The target is the molybdopterin synthase sulfur carrier subunit from Methanobacteriales.

Target sequence: MVNVKFLARFRDITGKRSVSIEHNGSISDLMNTLTEKYGNEFKDALFDKKGNLRDYMKIIVNGEDVESNGGLESNVENNDEVVIFQTIAGG

Starting nanobody, numbered sequentially along the chain: DVQLVESGGGLVQAGGSLRLSCAASGFTVSTYYDYWGRQAPGKGREWVSGITSIDGKTAYASSVKGRFTISRDNAKNTLYLQMNNLKPEDTALYYCARVTLSGGFEEYWGQGTQVTVSS

Predicted starting complex, target first:
Amino acid sequence: MVNVKFLARFRDITGKRSVSIEHNGSISDLMNTLTEKYGNEFKDALFDKKGNLRDYMKIIVNGEDVESNGGLESNVENNDEVVIFQTIAGG
Amino acid sequence: DVQLVESGGGLVQAGGSLRLSCAASGFTVSTYYDYWGRQAPGKGREWVSGITSIDGKTAYASSVKGRFTISRDNAKNTLYLQMNNLKPEDTALYYCARVTLSGGFEEYWGQGTQVTVSS
Repeated sequence: MVNVKFLARFRDITGKRSVSIEHNGSISDLMNTLTEKYGNEFKDALFDKKGNLRDYMKIIVNGEDVESNGGLESNVENNDEVVIFQTIAGG
Repeated sequence: DVQLVESGGGLVQAGGSLRLSCAASGFTVSTYYDYWGRQAPGKGREWVSGITSIDGKTAYASSVKGRFTISRDNAKNTLYLQMNNLKPEDTALYYCARVTLSGGFEEYWGQGTQVTVSS
């Protein structure tokens, strides 16, 4: 099980502070699973039209920024804690 | 009460350097993400650089990569932004933020310090 926690806007989108997801695969695969569960509002908040993670959006795995640690193709392991939040947005 | 207080801003000529500080107090968690943001006059807020507490790894916006360096002094509970080769477009209110990653998952901001880069 992977524990996913949502801050601020993502709490509003999902209606949850956290969820536990049965998952085996990459962070990218986990994001696809969450997008299927929570819909296009979730997807569009995290990713631009080209499918790249917006640089003001952060995915933190066990206290480490995914962007600095192997990117979205790195794997998520059992009992990992994933936090999803928006830093300061442009505009 | 938790608090973030920025300092070190000022007026500098293009090509110059400044070091910003952000003193953190009142936090009880050990896992957090610290970052610097900025807001130029008439523009939206922009994420500049971040650092994680657990392994100290850093990330930078493309507009500042190679010129700015984020660091943290754990003994002083202080976040730094070393800004080199400053450009007029770096003119902004700079502020620090902390996202707690344990014990509540909350975001906190400072009030900011002004950086003005003259051409």

All structures and effects on binding here are computed, and none has been measured.

How does the starting nanobody respond to Y35A+E106G, in CDR1 and CDR3?

Result: The pair is predicted to diminish binding. In the starting design, Y35 rests against target T87 and E106 forms a salt bridge with target R11. Alanine removes the ring and glycine the charge, so either could be costly, but the mutant cannot be placed reliably on the target. The starting design remains the current lead.

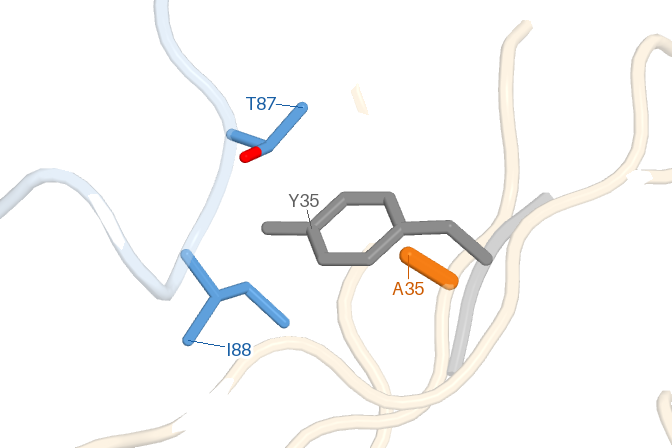
Y35A beside target T87 and I88, with the old side chain in gray, the new one in orange and target residues in blue. Throughout, dashed lines are the polar contacts of just the one model drawn; the discussion ignores those that don't recur across predictions.

What happens with Y33W+T52S, in CDR1 and CDR2?

Result: Computed binding goes down. The binder's Y33 lies against target K58, F85 and T87, and its T52 against target D65. Tryptophan may crowd the first site, while serine offers less packing surface at the second. The mutant's pose is too uncertain to check either idea.

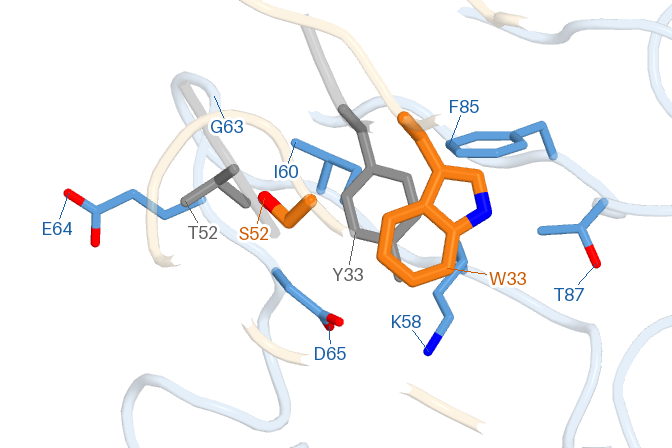
Y33W+T52S with target K58, D65, F85 and T87.

How does Y35K+L101V, in CDR1 and CDR3, compare with the current lead?

Result: This mutant is predicted to impair binding. Lysine brings a charge to where the binder's Y35 meets target T87, and valine shortens L101, which reaches the hydrophobic target residues I60 and V83. Poorer packing is plausible, though no dependable structure shows it.

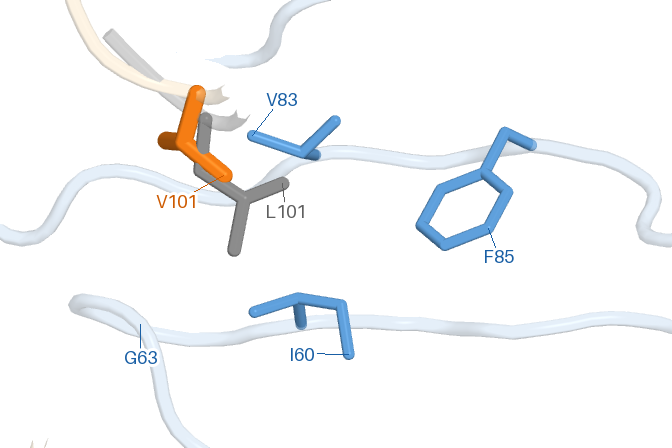
L101V laid onto the earlier design's pose, near target I60, V83 and F85.

What comes of enlarging two CDR3 side chains with V99M+F105W?

Result: Predicted binding falls. The binder's V99 touches target F85, while its F105 sits against target K5, L7 and V83. Both replacements remain hydrophobic, which suggests a problem of size or shape, but their contacts cannot be assigned with confidence.

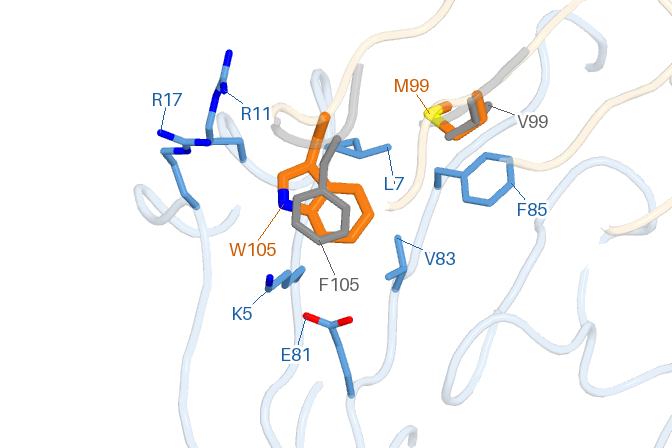
V99M+F105W among target K5, L7, V83 and F85.

Does I54N+A59Y, within CDR2, shift the prediction?

Result: It is predicted to diminish binding. In the current lead, I54 covers target G63 and E64, and A59 has no lasting contact. The mutant makes the first position polar and the second bulky. With no clear pose, the two effects cannot be separated.

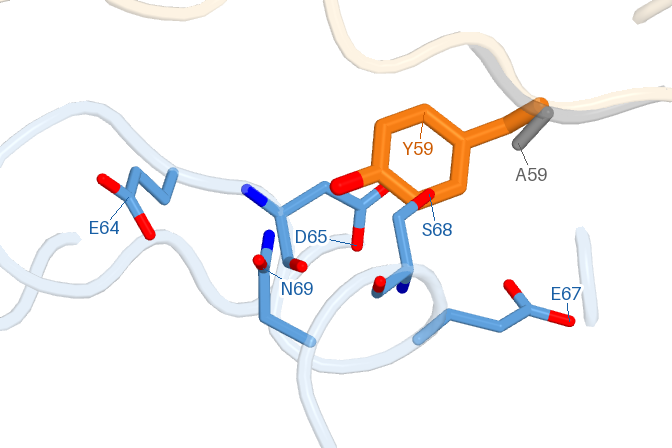
A59Y superimposed on the earlier design's pose, with target D65, E67, S68 and N69.

What is the effect of Y33D+L101H, in CDR1 and CDR3?

Result: Computed binding drops. The binder's Y33 and L101 together cover a largely nonpolar patch that includes target I60, V83 and F85. Burying aspartate or histidine there would probably cost favorable contacts with water, although the mutant's placement is unresolved.

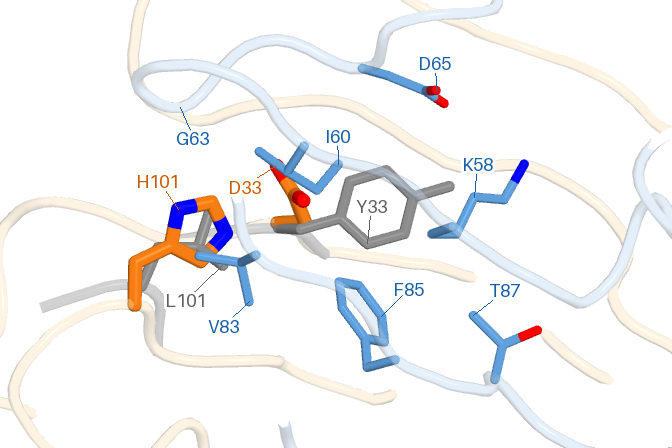
Y33D+L101H laid onto the earlier design's pose, near target K58, I60, V83 and F85.

How does Y33H+D55Q, in CDR1 and CDR2, fare?

Result: The combination is predicted to impair binding. Glutamine removes the negative charge of binder D55 near target E64, which could relieve repulsion. Histidine, however, offers target K58 and F85 a smaller, more polar ring than tyrosine. That loss may outweigh any relief, but the new contacts are uncertain.

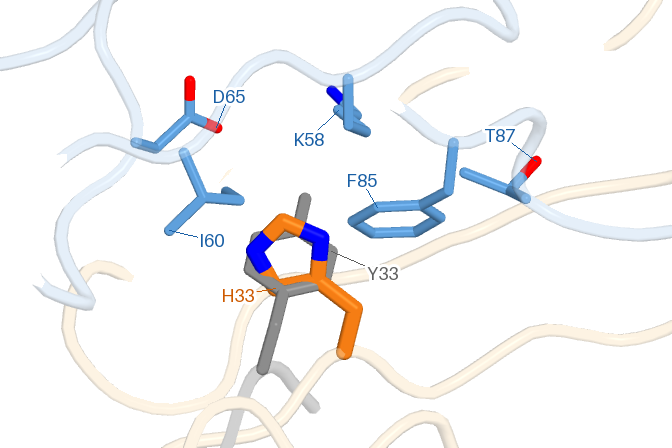
Y33H with target K58, F85 and T87.

What follows from pairing CDR2 and CDR3 replacements in K57Y+F105W?

Result: Modelled binding goes down. The binder's K57 touches target S68 and hydrogen bonds to target N69, an arrangement a rigid tyrosine may not reproduce. F105W again appears in a mutant with no trustworthy pose, but it is never tried alone, so its share is unknown.

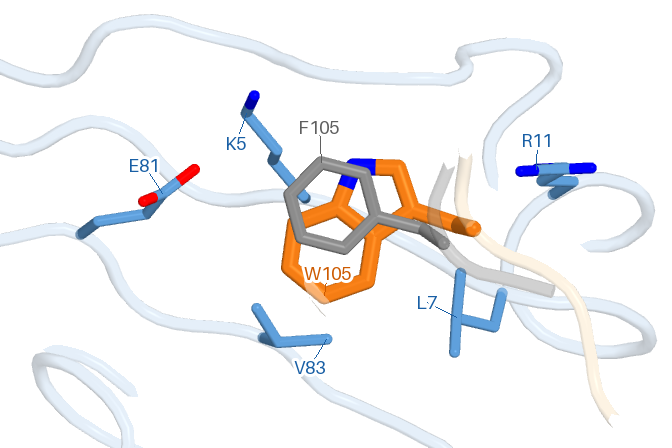
F105W placed on the earlier design's pose, beside target K5, L7 and V83.

What does the single CDR3 replacement E107P do?

Result: It is predicted to boost binding, and the mutant becomes the current lead. The binder's E107 only grazes target Q86 and T87, and proline just brushes target L7, so direct contact explains little. Nearby, binder F105 gains packing against target E81. Proline may settle the loop, or the benefit may come from removing a charge beside a nonpolar surface.

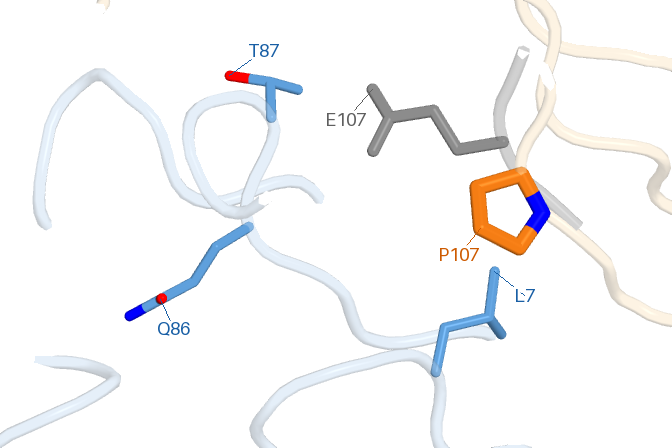
E107P near target L7, Q86 and T87.

With P107 carried forward, how does Y35T+I54L, in CDR1 and CDR2, perform?

Result: Computed binding goes down sharply. In the current lead, Y35 both leans on target T87 and hydrogen bonds to its backbone, and threonine is probably too short to fill that space. Leucine changes the branching of binder I54 over target G63 and E64. No reliable pose emerges to show which matters more.

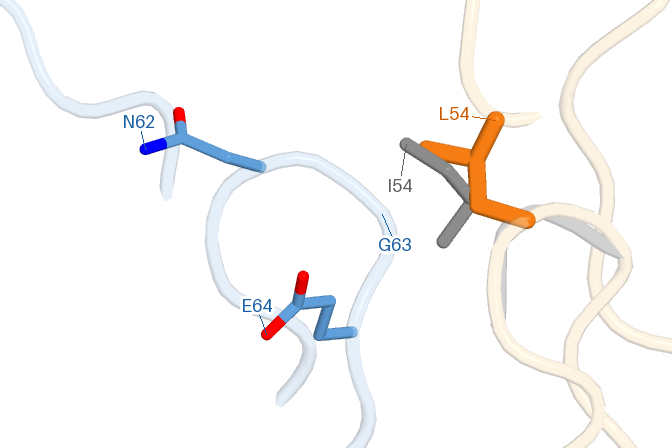
I54L laid onto the earlier design's pose, with target N62, G63 and E64.

What about T52W+V99M, in CDR2 and CDR3?

Result: These replacements are predicted to impair binding severely. The binder's T52 and V99 are compact, branched residues that meet target D65 and F85, respectively. Larger side chains may push the surfaces apart, though the modelled complex is too uncertain to confirm this.

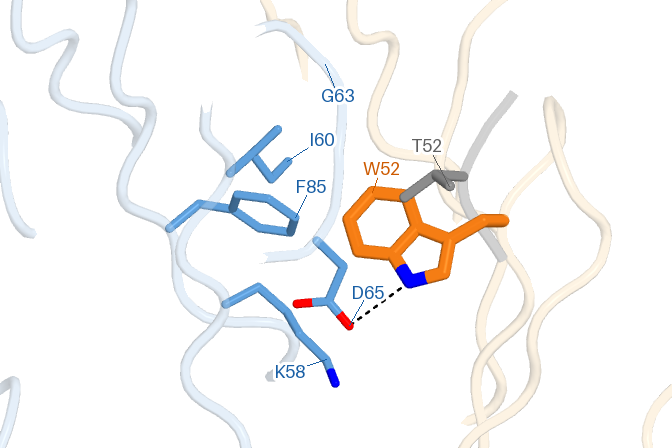
T52W among target K58, I60, G63 and D65.

How do the neighboring CDR3 replacements G104D+F105Y affect the current lead?

Result: Together they are predicted to improve binding, and both are kept. Binder G104 has no steady partner, whereas D104 hydrogen bonds through its backbone to target R17. Binder Y105 retains the ring's packing on target K5, E81 and V83 and the backbone hydrogen bond to target R11, and adds a hydrogen bond to E81. These polar links appear to outweigh the loss of ring contact with target L7 and of a hydrogen bond between binder D55 and target N69.

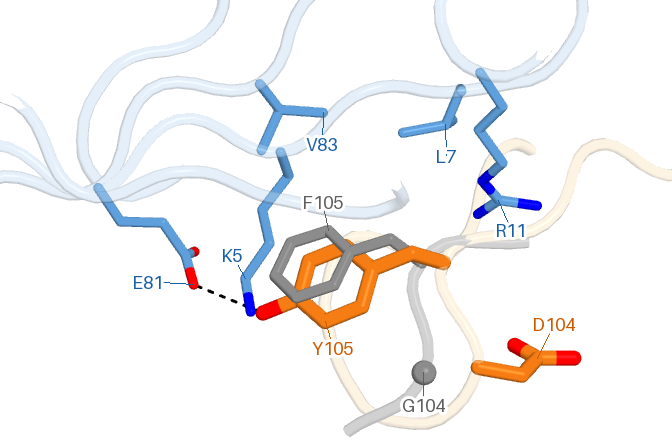
G104D+F105Y with target K5, R11, E81 and V83.

Where does I54L+Y105A, in CDR2 and CDR3, rank against this lead?

Result: Predicted binding declines. Binder L54 touches target G63 and E64 as isoleucine does. Binder A105 keeps the backbone hydrogen bond to target R11 and touches target K5 and L7, but loses target E81 and V83. A new hydrogen bond joins the backbone of binder G103 to target K5. The contacts suggest that the missing ring is the main cost, although leucine may contribute.

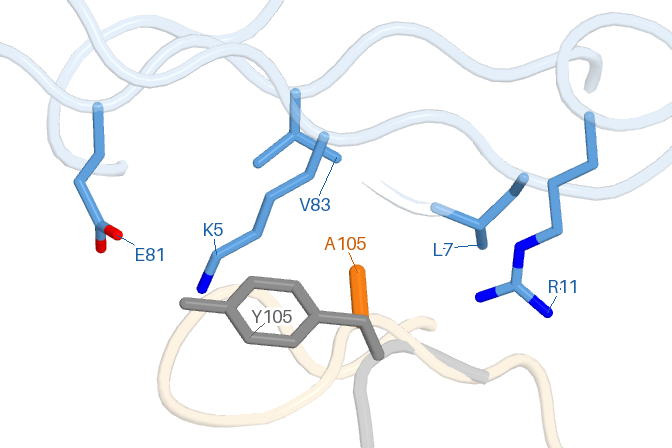
Y105A beside target K5, L7, E81 and V83.

What does I54N do by itself in CDR2?

Result: It is predicted to diminish binding greatly. Isoleucine lies over target G63 and E64, whereas asparagine finds no stable contact, and binder K57 also loses its hydrogen bond to target N69. Glycine leaves the target's backbone open to close packing, so a nonpolar side chain here probably helps seat the whole of CDR2.

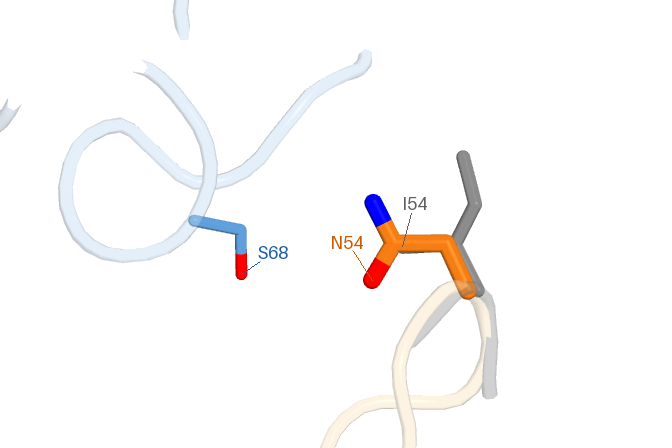
I54N, with the old binder laid onto the new pose and target S68 shown.

How does the prediction respond to K57R+P107M, in CDR2 and CDR3?

Result: Computed binding goes up, making this mutant the current lead. Like lysine, binder R57 touches target S68 and hydrogen bonds to its backbone, but it lacks the bond to target N69. Binder P107 has no persistent contact in the previous lead, while M107 reaches target L7 and F85. That hydrophobic packing is a plausible source of the gain, though neither replacement is tried alone.

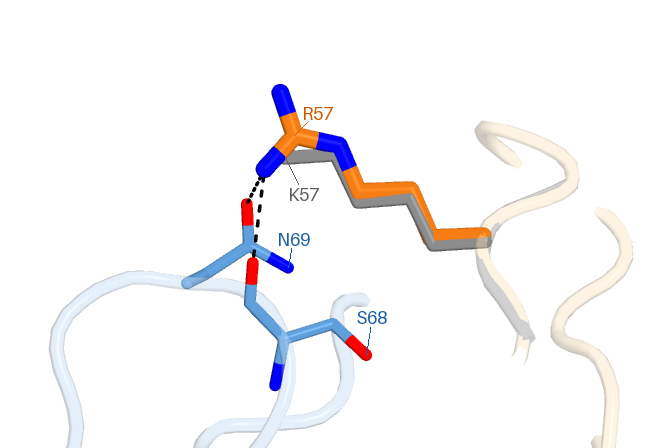
K57R next to target S68 and N69.

What happens when R57Q+D104G alters CDR2 and restores the CDR3 glycine?

Result: The mutant is predicted to impair binding. Binder Q57 still touches target S68 and picks up a hydrogen bond to target N69, but gives up the one to the S68 backbone. Binder G104 loses the backbone link to target R17 and only skims target R11. Either loss could matter, and glycine may also loosen the loop.

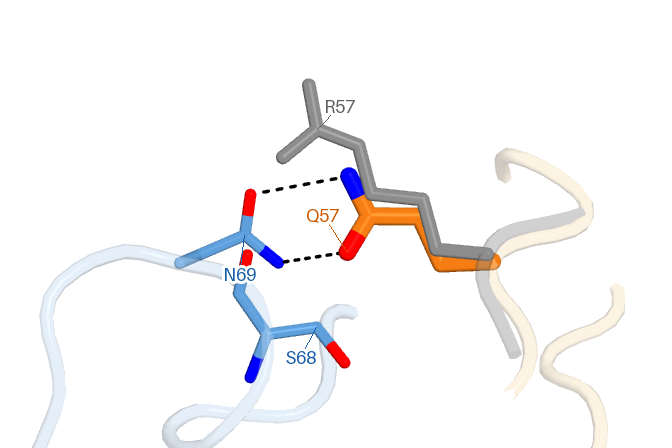
R57Q beside target S68 and N69.

How does T52N alone, in CDR2, compare?

Result: Modelled binding falls. Threonine fits against target D65, while asparagine trades that contact for a hydrogen bond to the backbone of target G63. An amide must shed water to make such a bond, and here the exchange apparently does not repay the lost packing.

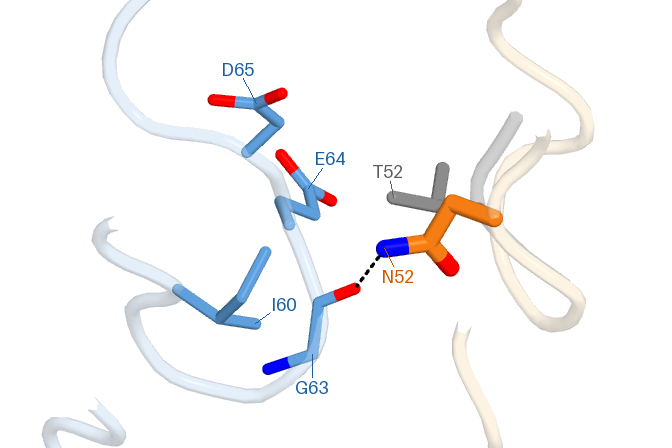
T52N with target G63, E64 and D65.

What is the outcome of Y33F+D55R, in CDR1 and CDR2?

Result: Computed binding is essentially unchanged, and the current lead stays. Binder F33 keeps target K58 and F85 and adds target I60. Binder R55 replaces a like-charge encounter with packing and a salt bridge to target E64, and framework W47 gains contact with target Y56. The contacts do not explain the absence of a gain, although salt bridges near water often contribute little.

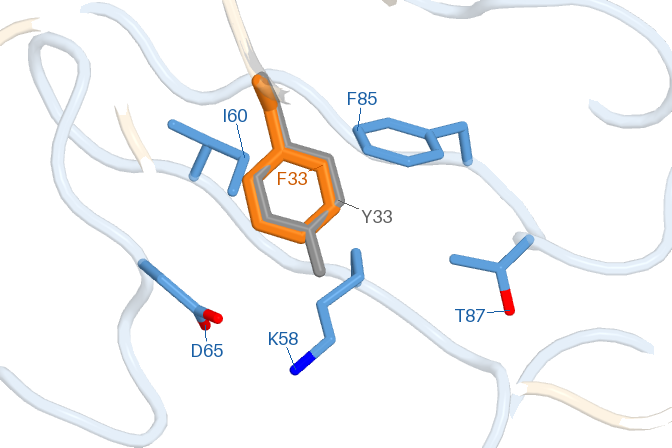
Y33F among target K58, I60 and F85.

What does replacing CDR1 tyrosines through Y33F+Y35L do?

Result: Predicted binding holds about level, so the replacements are not carried forward. Binder F33 preserves the contacts with target K58 and F85. Binder L35 still meets target T87 but cannot hydrogen bond to its backbone through the side chain, and framework W47 again picks up target Y56. Packing therefore seems to matter more than the hydroxyl groups at these positions.

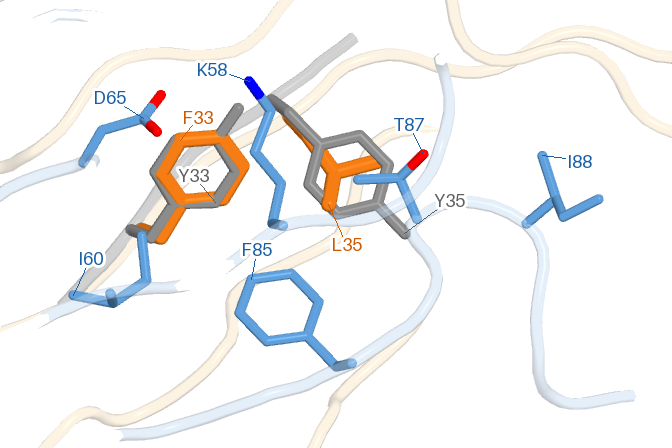
Y33F+Y35L with target K58, F85 and T87.

The best design overall carries K57R+G104D+F105Y+E107M and is predicted to bind far better than the starting nanobody, with a confidently modelled interface.

Final sequence: DVQLVESGGGLVQAGGSLRLSCAASGFTVSTYYDYWGRQAPGKGREWVSGITSIDGRTAYASSVKGRFTISRDNAKNTLYLQMNNLKPEDTALYYCARVTLSGDYEMYWGQGTQVTVSS

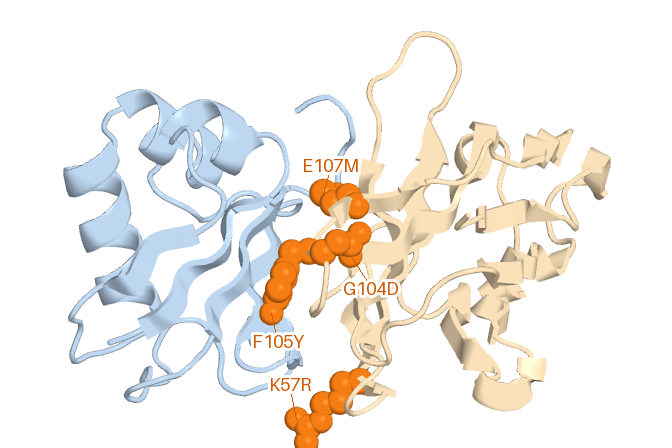
The whole final complex, with the target in pale blue, the binder in pale orange and side chains that differ from the start as orange spheres.

The predictions favor a binder that covers the nonpolar face of the target's strands, formed by L7, I60, V83 and F85. In CDR3, that means V99, L101, an uncharged residue with reach such as methionine at 107, and tyrosine at 105, which both packs and hydrogen bonds to target E81. Beside this patch, the backbones of binder residues 104 and 105 and the acidic side chain of E106 engage target R11 and R17.

In CDR1, the favored pattern is a six-membered aromatic ring at 33, against target K58 and F85, and a sizeable side chain such as tyrosine or leucine at 35, against target T87. The framework adds W47 on target K58 and T87, and W109 on target A89. In CDR2, the predictions prefer compact threonine at 52, nonpolar isoleucine at 54, and a long basic residue at 57 that reaches the backbone of target S68.

The clearest thing to avoid is asparagine at binder position 52 and especially at 54, since each lowers predicted binding on its own. Paired replacements argue more tentatively against tryptophan at 33, 52 or 105, methionine at 99, small or charged residues at 33 and 35, shorter or polar ones at 101, and stripping the side chains from 104, 105 or 106.